The target is a barstar (barnase inhibitor) domain-containing protein from Actinomycetes.

Target sequence: MSEREYFACLGRRPGMFVGTASSFHQLTAFLTGYDQHAMRHGGQGLTGWHEWLVGGRGRSCNHAWPGQVLHIALPEGWNNIADLPPKDEKHAIKVLFQLLDEFAAEREASPGAQNSD

Starting nanobody, numbered sequentially along the chain: QVQLVETGGGLVQPGGSLRLSCTASGFLFFIYRQHWVRQAPGKGLEWLSSIYGYGNDISYADSVKGRFTISRDNAKNTLYLQMNSLQPDDTAVYFCARGSKLLGGDSNAYWGQGTQVTVSS

Predicted starting complex, target first:
């Protein structure tokens, strides 16, 4: 199973990975753990993900990657990442998995890309 | 799946105008930098213009500055190129391209099929 297929599985059935009441905050915590495990075991994890989220947009901010996703999904802002209004949370989760799919596709197409070139 | 479809090309007399469109699908259009590029007969690719995802930070090649205007409508997933004061040496196939967000540049950009622009009296 490719990384892209894995993210697609997670997005289709998040309850199988994090429980039946999946939230944006739970999913970002799960993905952080996924990345930490990959780093310990020589996997790709989310290598390049933060830089990918920032590039090409024409706006800047210093948030960690969950905040970057929320800036894309909720341009009007949010109050508490752990307690999003239900409509905003559903949208943020949808955007999260669209972004993961696009990131994974670009990373698969450029397996030799270096972060400084 | 990523798709880019250019339309609006055609035959026009010198001094004329055309507006090209590029409709995007299969990705989140508004977070990507977009480009217009052309290829004249027997020549290489020439970069013309770029626009960032939120519609800011617009760039033009010197050859088209002042004559061509790039714009985007993120609600319609569409990129535009307004071309004015067209001359015979603007004759080319025009492509829209989605830039790569990875470090190392736009070497893996996605391209449309192109639309032919012919400027002839």
């Amino acid at each position: 199973m490719s990384e892209r297929e894995y993210f697609a599985c997670l997005g289709r059935r998040p309850g199988m990975f994090v429980g039946t009441a999946s939230s944006f905050h739970q999913l970002t915590a799960f993905l952080t753990g996924y990345d930490q495990h990959a780093m310990r075991h020589g996997g790709q994890g989310l290598t390049g993900w933060h830089e990918w989220l920032v590039g090409g947009r024409g706006r800047s901010c210093n948030h960690a990657w969950p905040g970057q996703v929320l800036h894309i999904a909720l341009p009007e802002g949010w109050n508490n990442i752990a307690d999003l209004p239900p409509k905003d949370e559903k949208h943020a989760i949808k955007v999260l998995f669209q972004l993961l799919d696009e990131f994974a596709a670009e990373r698969e197409a450029s397996p030799g890309a270096q972060n400084s070139d | 799946q990523v798709q880019l479809v250019e339309t609006g090309g055609g035959l026009v007399q010198p001094g004329g105008s055309l507006r090209l469109s590029c409709t995007a699908s299969g990705f989140l259009f508004f977070i990507y930098r977009q480009h217009w590029v052309r290829q004249a007969p027997g020549k290489g690719l020439e970069w013309l213009s770029s626009i960032y995802g939120y519609g800011n930070d617009i760039s033009y090649a010197d050859s088209v500055k002042g004559r061509f205007t790039i714009s985007r409508d993120n609600a319609k997933n569409t990129l535009y190129l307004q071309m004015n004061s067209l001359q015979p040496d603007d004759t080319a196939v025009y492509f829209c391209a989605r830039g790569s967000k990875l470090l190392g540049g736009d070497s893996n950009a996605y391209w449309g099929q192109g639309t032919q622009v012919t400027v002839s009296s």

All structures here, and all verdicts on binding, are computed rather than measured.

The first candidate puts serine in place of Leu103 in the binder's CDR3, and is predicted to hold the target far more firmly. The leucine only grazes target Ala113, Gln114 and Ser116, the serine has no steady partner, and binder Lys101 stops leaning on target Gly55. The contacts don't explain the gain, though shedding an exposed greasy side chain may help. Ser103 is carried forward.

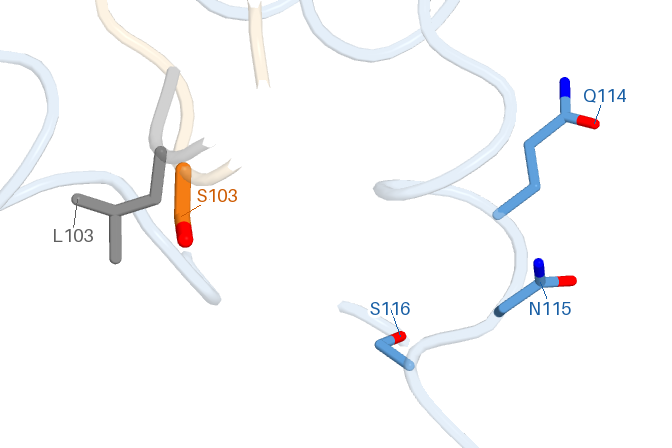
Serine (new, orange) in place of binder Leu103 (old, gray), with target Gln114, Asn115 and Ser116 in blue. Each close-up shows one of several predicted models, with close polar atoms joined by dashes; the discussion ignores those that don't recur across predictions.

Given tyrosine in place of Asn56 in CDR2, the binder is expected to bind less readily. Asn56 rests against target Gly58 and hydrogen-bonds to its backbone, whereas the tyrosine bonds to target Glu106 in a different pose. The ring may be too bulky to sit beside that target loop, and the mutation is dropped.

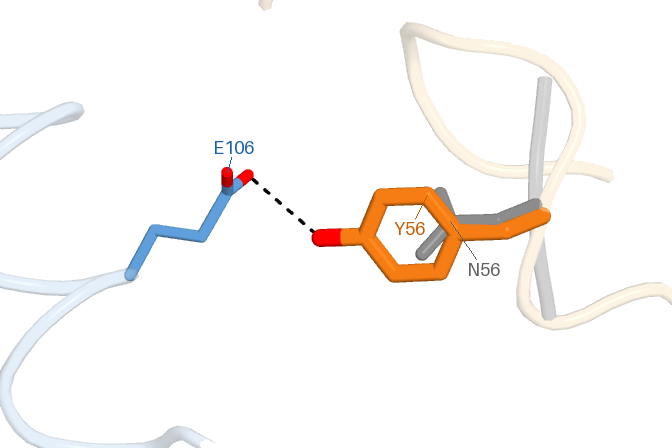
Tyrosine in place of binder Asn56, with target Glu106 and the old binder laid onto the new pose.

For alanine in place of Tyr32 in CDR1, the computed call is far worse. The tyrosine lies against target Trp52 and hydrogen-bonds to target Glu102. A methyl group can replace neither ring nor hydroxyl, which probably explains why the binder can no longer be placed reliably. Tyr32 stays.

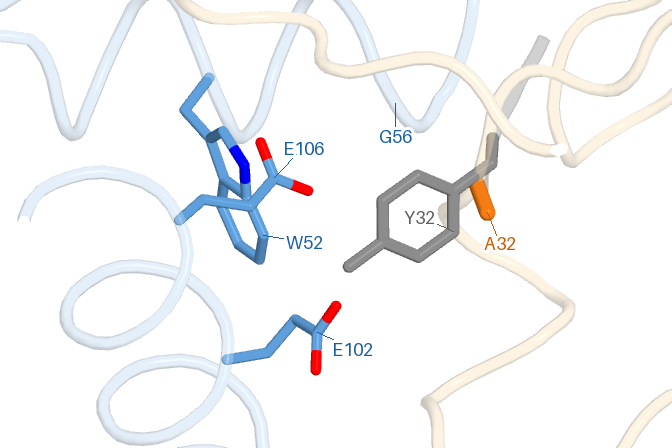
Alanine in place of binder Tyr32, with target Trp52, Gly56, Glu102 and Glu106.

From what the model says, phenylalanine in place of Leu102 in CDR3 likely enhances binding. Leucine touches target Trp52, Glu106 and Arg107. The ring keeps those partners and reaches target Gly48, Phe103 and Ala113, though a backbone hydrogen bond to Glu106 goes. Binder Lys101 also regains target Gly55. A broad, flat side chain seems to cover this partly aromatic patch better, and Phe102 is kept.

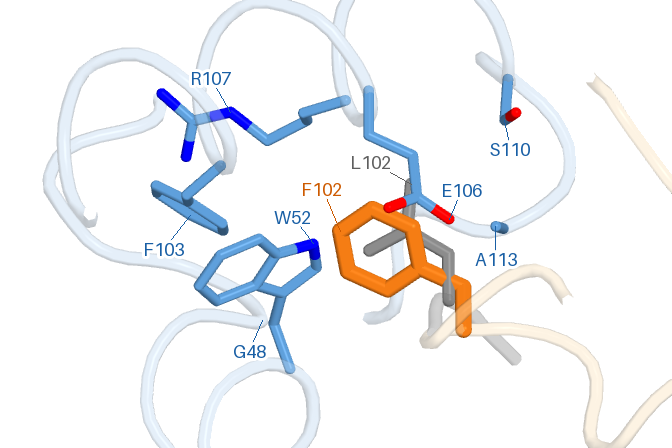
Phenylalanine in place of binder Leu102, with target Gly48, Trp52, Phe103, Glu106 and Arg107.

Phenylalanine in place of Lys101 plus methionine in place of Phe102 flags a possible large loss of predicted affinity. No convincing pose emerges. The lysine hydrogen-bonds to the backbone of target Trp52 and Gly55, which a phenyl ring cannot do, and methionine gives up the aromatic face next door. Either CDR3 mutation could be responsible, and neither is kept.

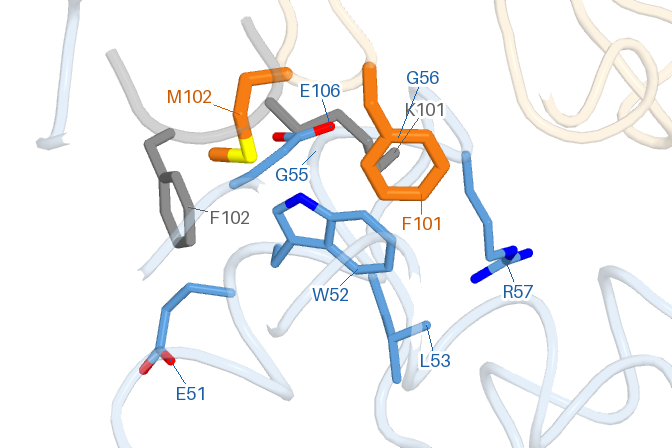
Phenylalanine and methionine in place of binder Lys101 and Phe102, with target Trp52, Leu53, Gly55 and Glu106.

With aspartate in place of Asn56 and phenylalanine in place of Asn108, the modelled binder holds the target far more firmly. Asp56 trades the contacts with target Gly58 for a hydrogen bond to the backbone of target Arg59, and its charge may suit that arginine-bearing loop. Position 108, in CDR3, has no lasting target contact before or after. The credit can't be divided, and both join the best design so far.

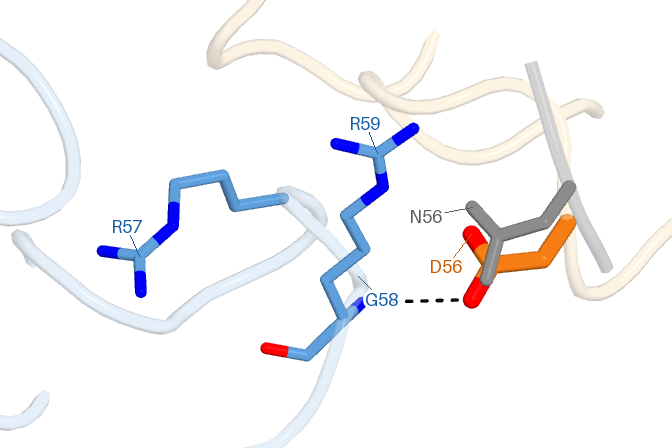
Aspartate in place of binder Asn56, with target Arg57, Gly58 and Arg59.

The next candidate has tyrosine in place of Arg33 and leucine in place of Phe102, and is predicted to bind far less readily. Its pose is uncertain. Arg33, in CDR1, sits against target Gly56 and pairs with it backbone to backbone. Leucine already ranks below phenylalanine at 102, but the share owed to each mutation is unknown. Both are dropped.

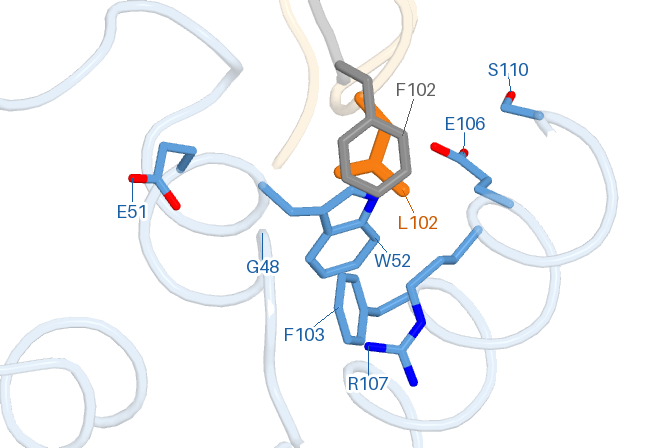
Leucine in place of binder Phe102, with target Gly48, Trp52, Phe103, Glu106 and Arg107.

On tyrosine in place of Ser100 in CDR3, the model's call is far worse. Serine's hydrogen bond to target Glu106 gives way to simple packing, and binder Tyr52 loses target Gly58. A new bond from the backbone of binder Phe102 to that glutamate doesn't compensate. A short hydroxyl apparently has the reach this spot needs, so Ser100 stays.

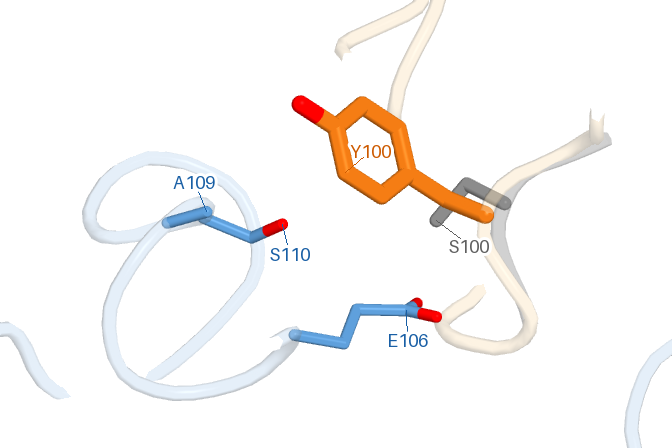
Tyrosine in place of binder Ser100, with target Glu106, Ala109 and Ser110.

By the model's account, isoleucine in place of binder Arg33 likely diminishes binding sharply. It yields no dependable pose. Arg33 bonds to target Gly56 through its backbone, which isoleucine also has, so the arginine side chain may matter through packing or by supporting the loop's shape. Arginine is retained.

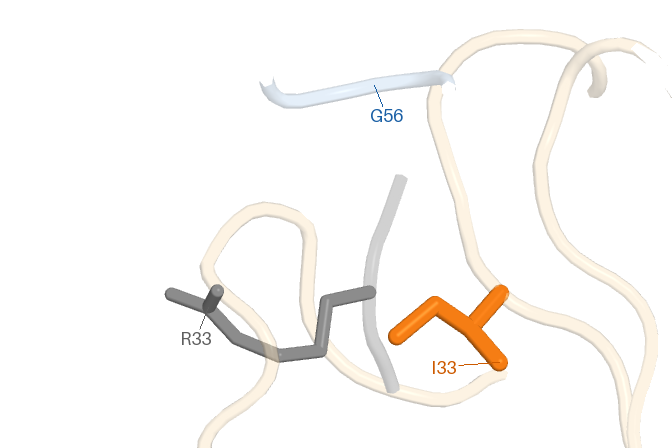
Isoleucine in place of binder Arg33, with target Gly56.

Lysine in place of Arg33 together with tyrosine in place of Phe102 signals a possible steep drop in computed affinity. Lysine preserves the contacts with target Gly56, and tyrosine loses only target Gly48. Binder Ser103 gives up a backbone hydrogen bond it has by now formed with target Glu51, while binder Arg98 gains a salt bridge to target Glu106. Such modest shifts don't explain so large a drop. Neither mutation is kept.

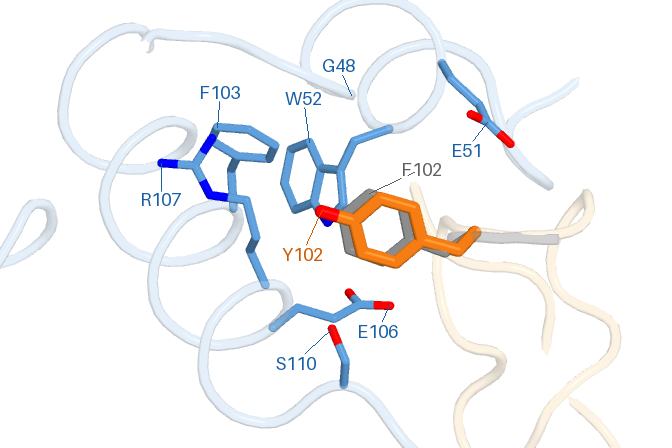
Tyrosine in place of binder Phe102, with target Gly48, Glu51, Trp52, Phe103 and Glu106.

With arginine in place of Tyr32 and glycine in place of Tyr52, the binder is predicted to hold on far less firmly. No trustworthy pose is found. The pair removes both the CDR1 ring on target Trp52 and the CDR2 ring lying along target Gly56, Arg57 and Gly58. Both losses plausibly matter, and the candidate is set aside.

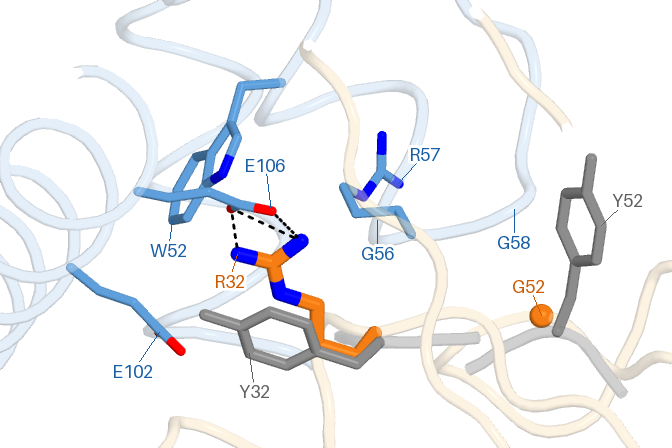
Arginine and glycine in place of binder Tyr32 and Tyr52, with target Trp52, Gly56, Arg57, Gly58 and Glu102.

Given asparagine in place of Tyr52 alone, the binder is expected to bind less readily. Asparagine only brushes target Gly56 through Gly58, and the hydrogen bonds from binder Asp56 to target Arg59 and binder Ser103 to target Glu51 disappear. Glycines leave the backbone exposed, which likely suits a flat ring better than a small side chain. Tyr52 stays.

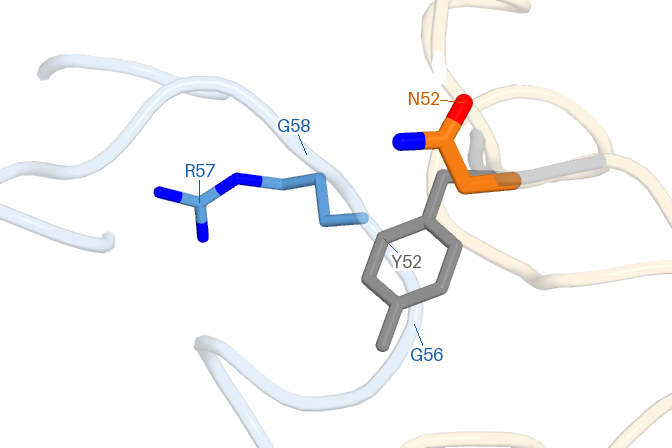
Asparagine in place of binder Tyr52, with target Gly56, Arg57 and Gly58.

For lysine in place of Tyr32 and tryptophan in place of Lys101, the predicted verdict is far worse. The binder has no clear placement. It gives up the tyrosine that bonds to target Glu102 and the amine that bonds to the backbone of target Trp52 and Gly55. The effects can't be separated, and both mutations are dropped.

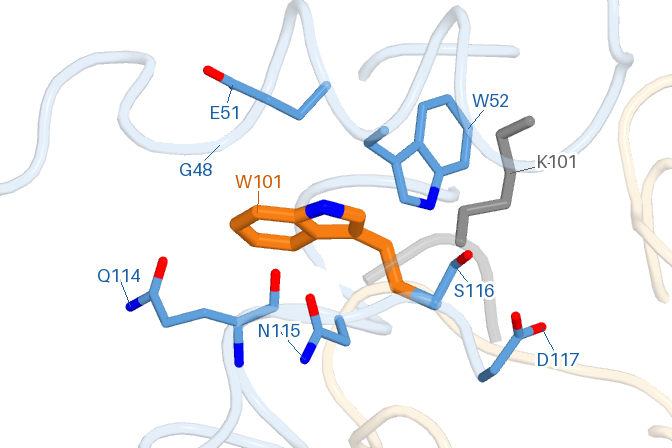
Tryptophan in place of binder Lys101, with target Gly48, Glu51, Trp52 and Gln114 through Asp117.

The model suggests that tyrosine in place of Leu28 in CDR1 likely weakens binding greatly. Leucine nestles against target Gln98 and Leu99, with its backbone bonded to target Glu102. Tyrosine gains a hydrogen bond to target Asp101 but loses Leu99 and that backbone bond, and binder Ser103 lets go of target Glu51. A compact aliphatic group seems to fit this helix better, so Leu28 stays.

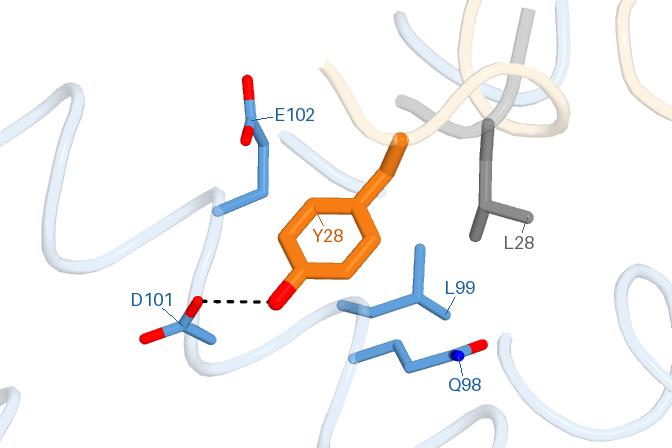
Tyrosine in place of binder Leu28, with target Gln98, Leu99, Asp101 and Glu102.

Arginine in place of binder Lys101 flags a possible large loss of modelled affinity. The charge is unchanged, but a hydrogen bond moves from the backbone of target Gly55 to that of Leu53. Binder Ile31 loses target Arg57 and Ile72, and binder Arg33 loses its bond to target Gly56. The wider guanidinium may push CDR1 out of position. Lysine is retained.

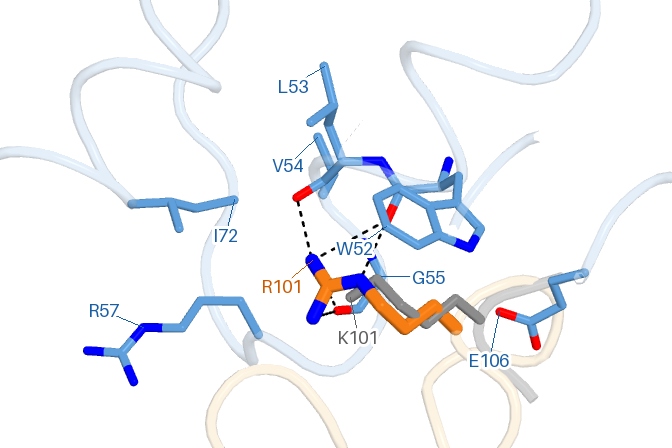
Arginine in place of binder Lys101, with target Trp52, Leu53, Gly55, Arg57 and Ile72.

With asparagine in place of Tyr52 and arginine in place of Lys101, the binder's computed hold is far weaker. Asn52 makes no stable contact, binder Ile31 comes off target Trp52 and Arg57, and binder Arg33 again loses its bond to target Gly56. Each mutation fares poorly alone, and a salt bridge from binder Arg98 to target Glu106 doesn't rescue the pair. Neither is kept.

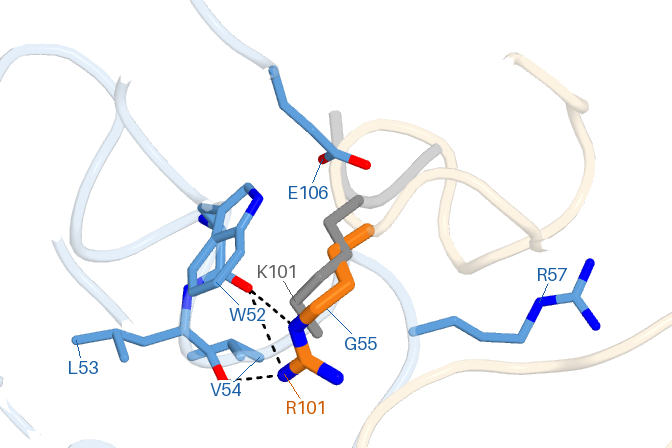
Arginine in place of binder Lys101, with target Trp52, Leu53, Gly55, Arg57 and Glu106.

For arginine in place of Ile31 and serine in place of Tyr52, the computed call is far worse. The pose is unresolved. Ile31, in CDR1, fits against target Trp52, Arg57 and Ile72, where another positive charge is probably unwelcome, and serine is likely too small to cover the target loop. Either could account for the result, and both are dropped.

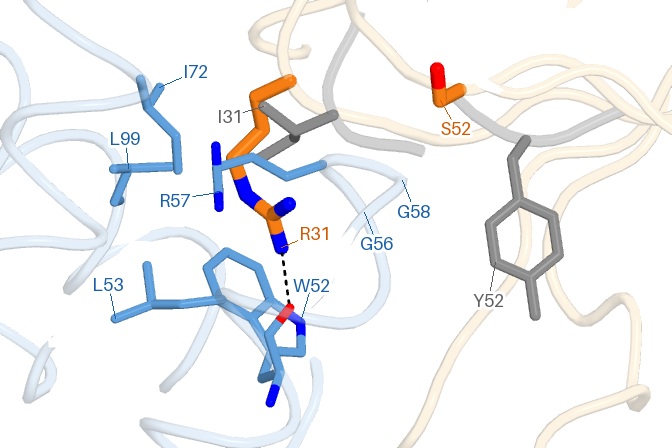
Arginine and serine in place of binder Ile31 and Tyr52, with target Trp52, Gly56, Arg57, Gly58 and Ile72.

The best design overall carries Asp56, Phe102, Ser103 and Phe108. It ranks far above the start, with a confidently predicted interface.

Final sequence: QVQLVETGGGLVQPGGSLRLSCTASGFLFFIYRQHWVRQAPGKGLEWLSSIYGYGDDISYADSVKGRFTISRDNAKNTLYLQMNSLQPDDTAVYFCARGSKFSGGDSFAYWGQGTQVTVSS

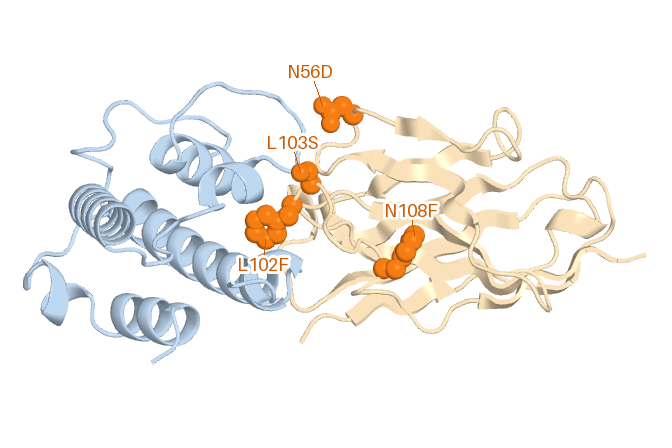
The whole final complex, with the target pale blue, the binder pale orange and the side chains that differ from the start as orange spheres.

The predictions favor a binder that surrounds target Trp52, follows the backbone of the target's Gly55 to Arg59 loop, and offers hydrogen bonds to target Glu102 and Glu106. In CDR1, that means a compact hydrophobe at 28, tyrosine at 32 and arginine at 33. Nonpolar Phe30 and Ile31 cover target Ile72, though neither is tested alone. In CDR2, it means an aromatic ring at 52, backbone pairing through Gly53 and Tyr54, and a short polar residue at 56, where aspartate is favored in combination with Phe108. In CDR3, the preference is for a small hydroxyl at 100, lysine at 101, phenylalanine at 102 and serine over leucine at 103.

The predictions argue against bulky rings at binder positions 28, 56 and 100, and against removing the rings at 32, 52 and 102. They also caution against trusting a swap because it looks conservative, as with arginine at 101, or because it adds a hydrogen bond while disturbing the fit nearby.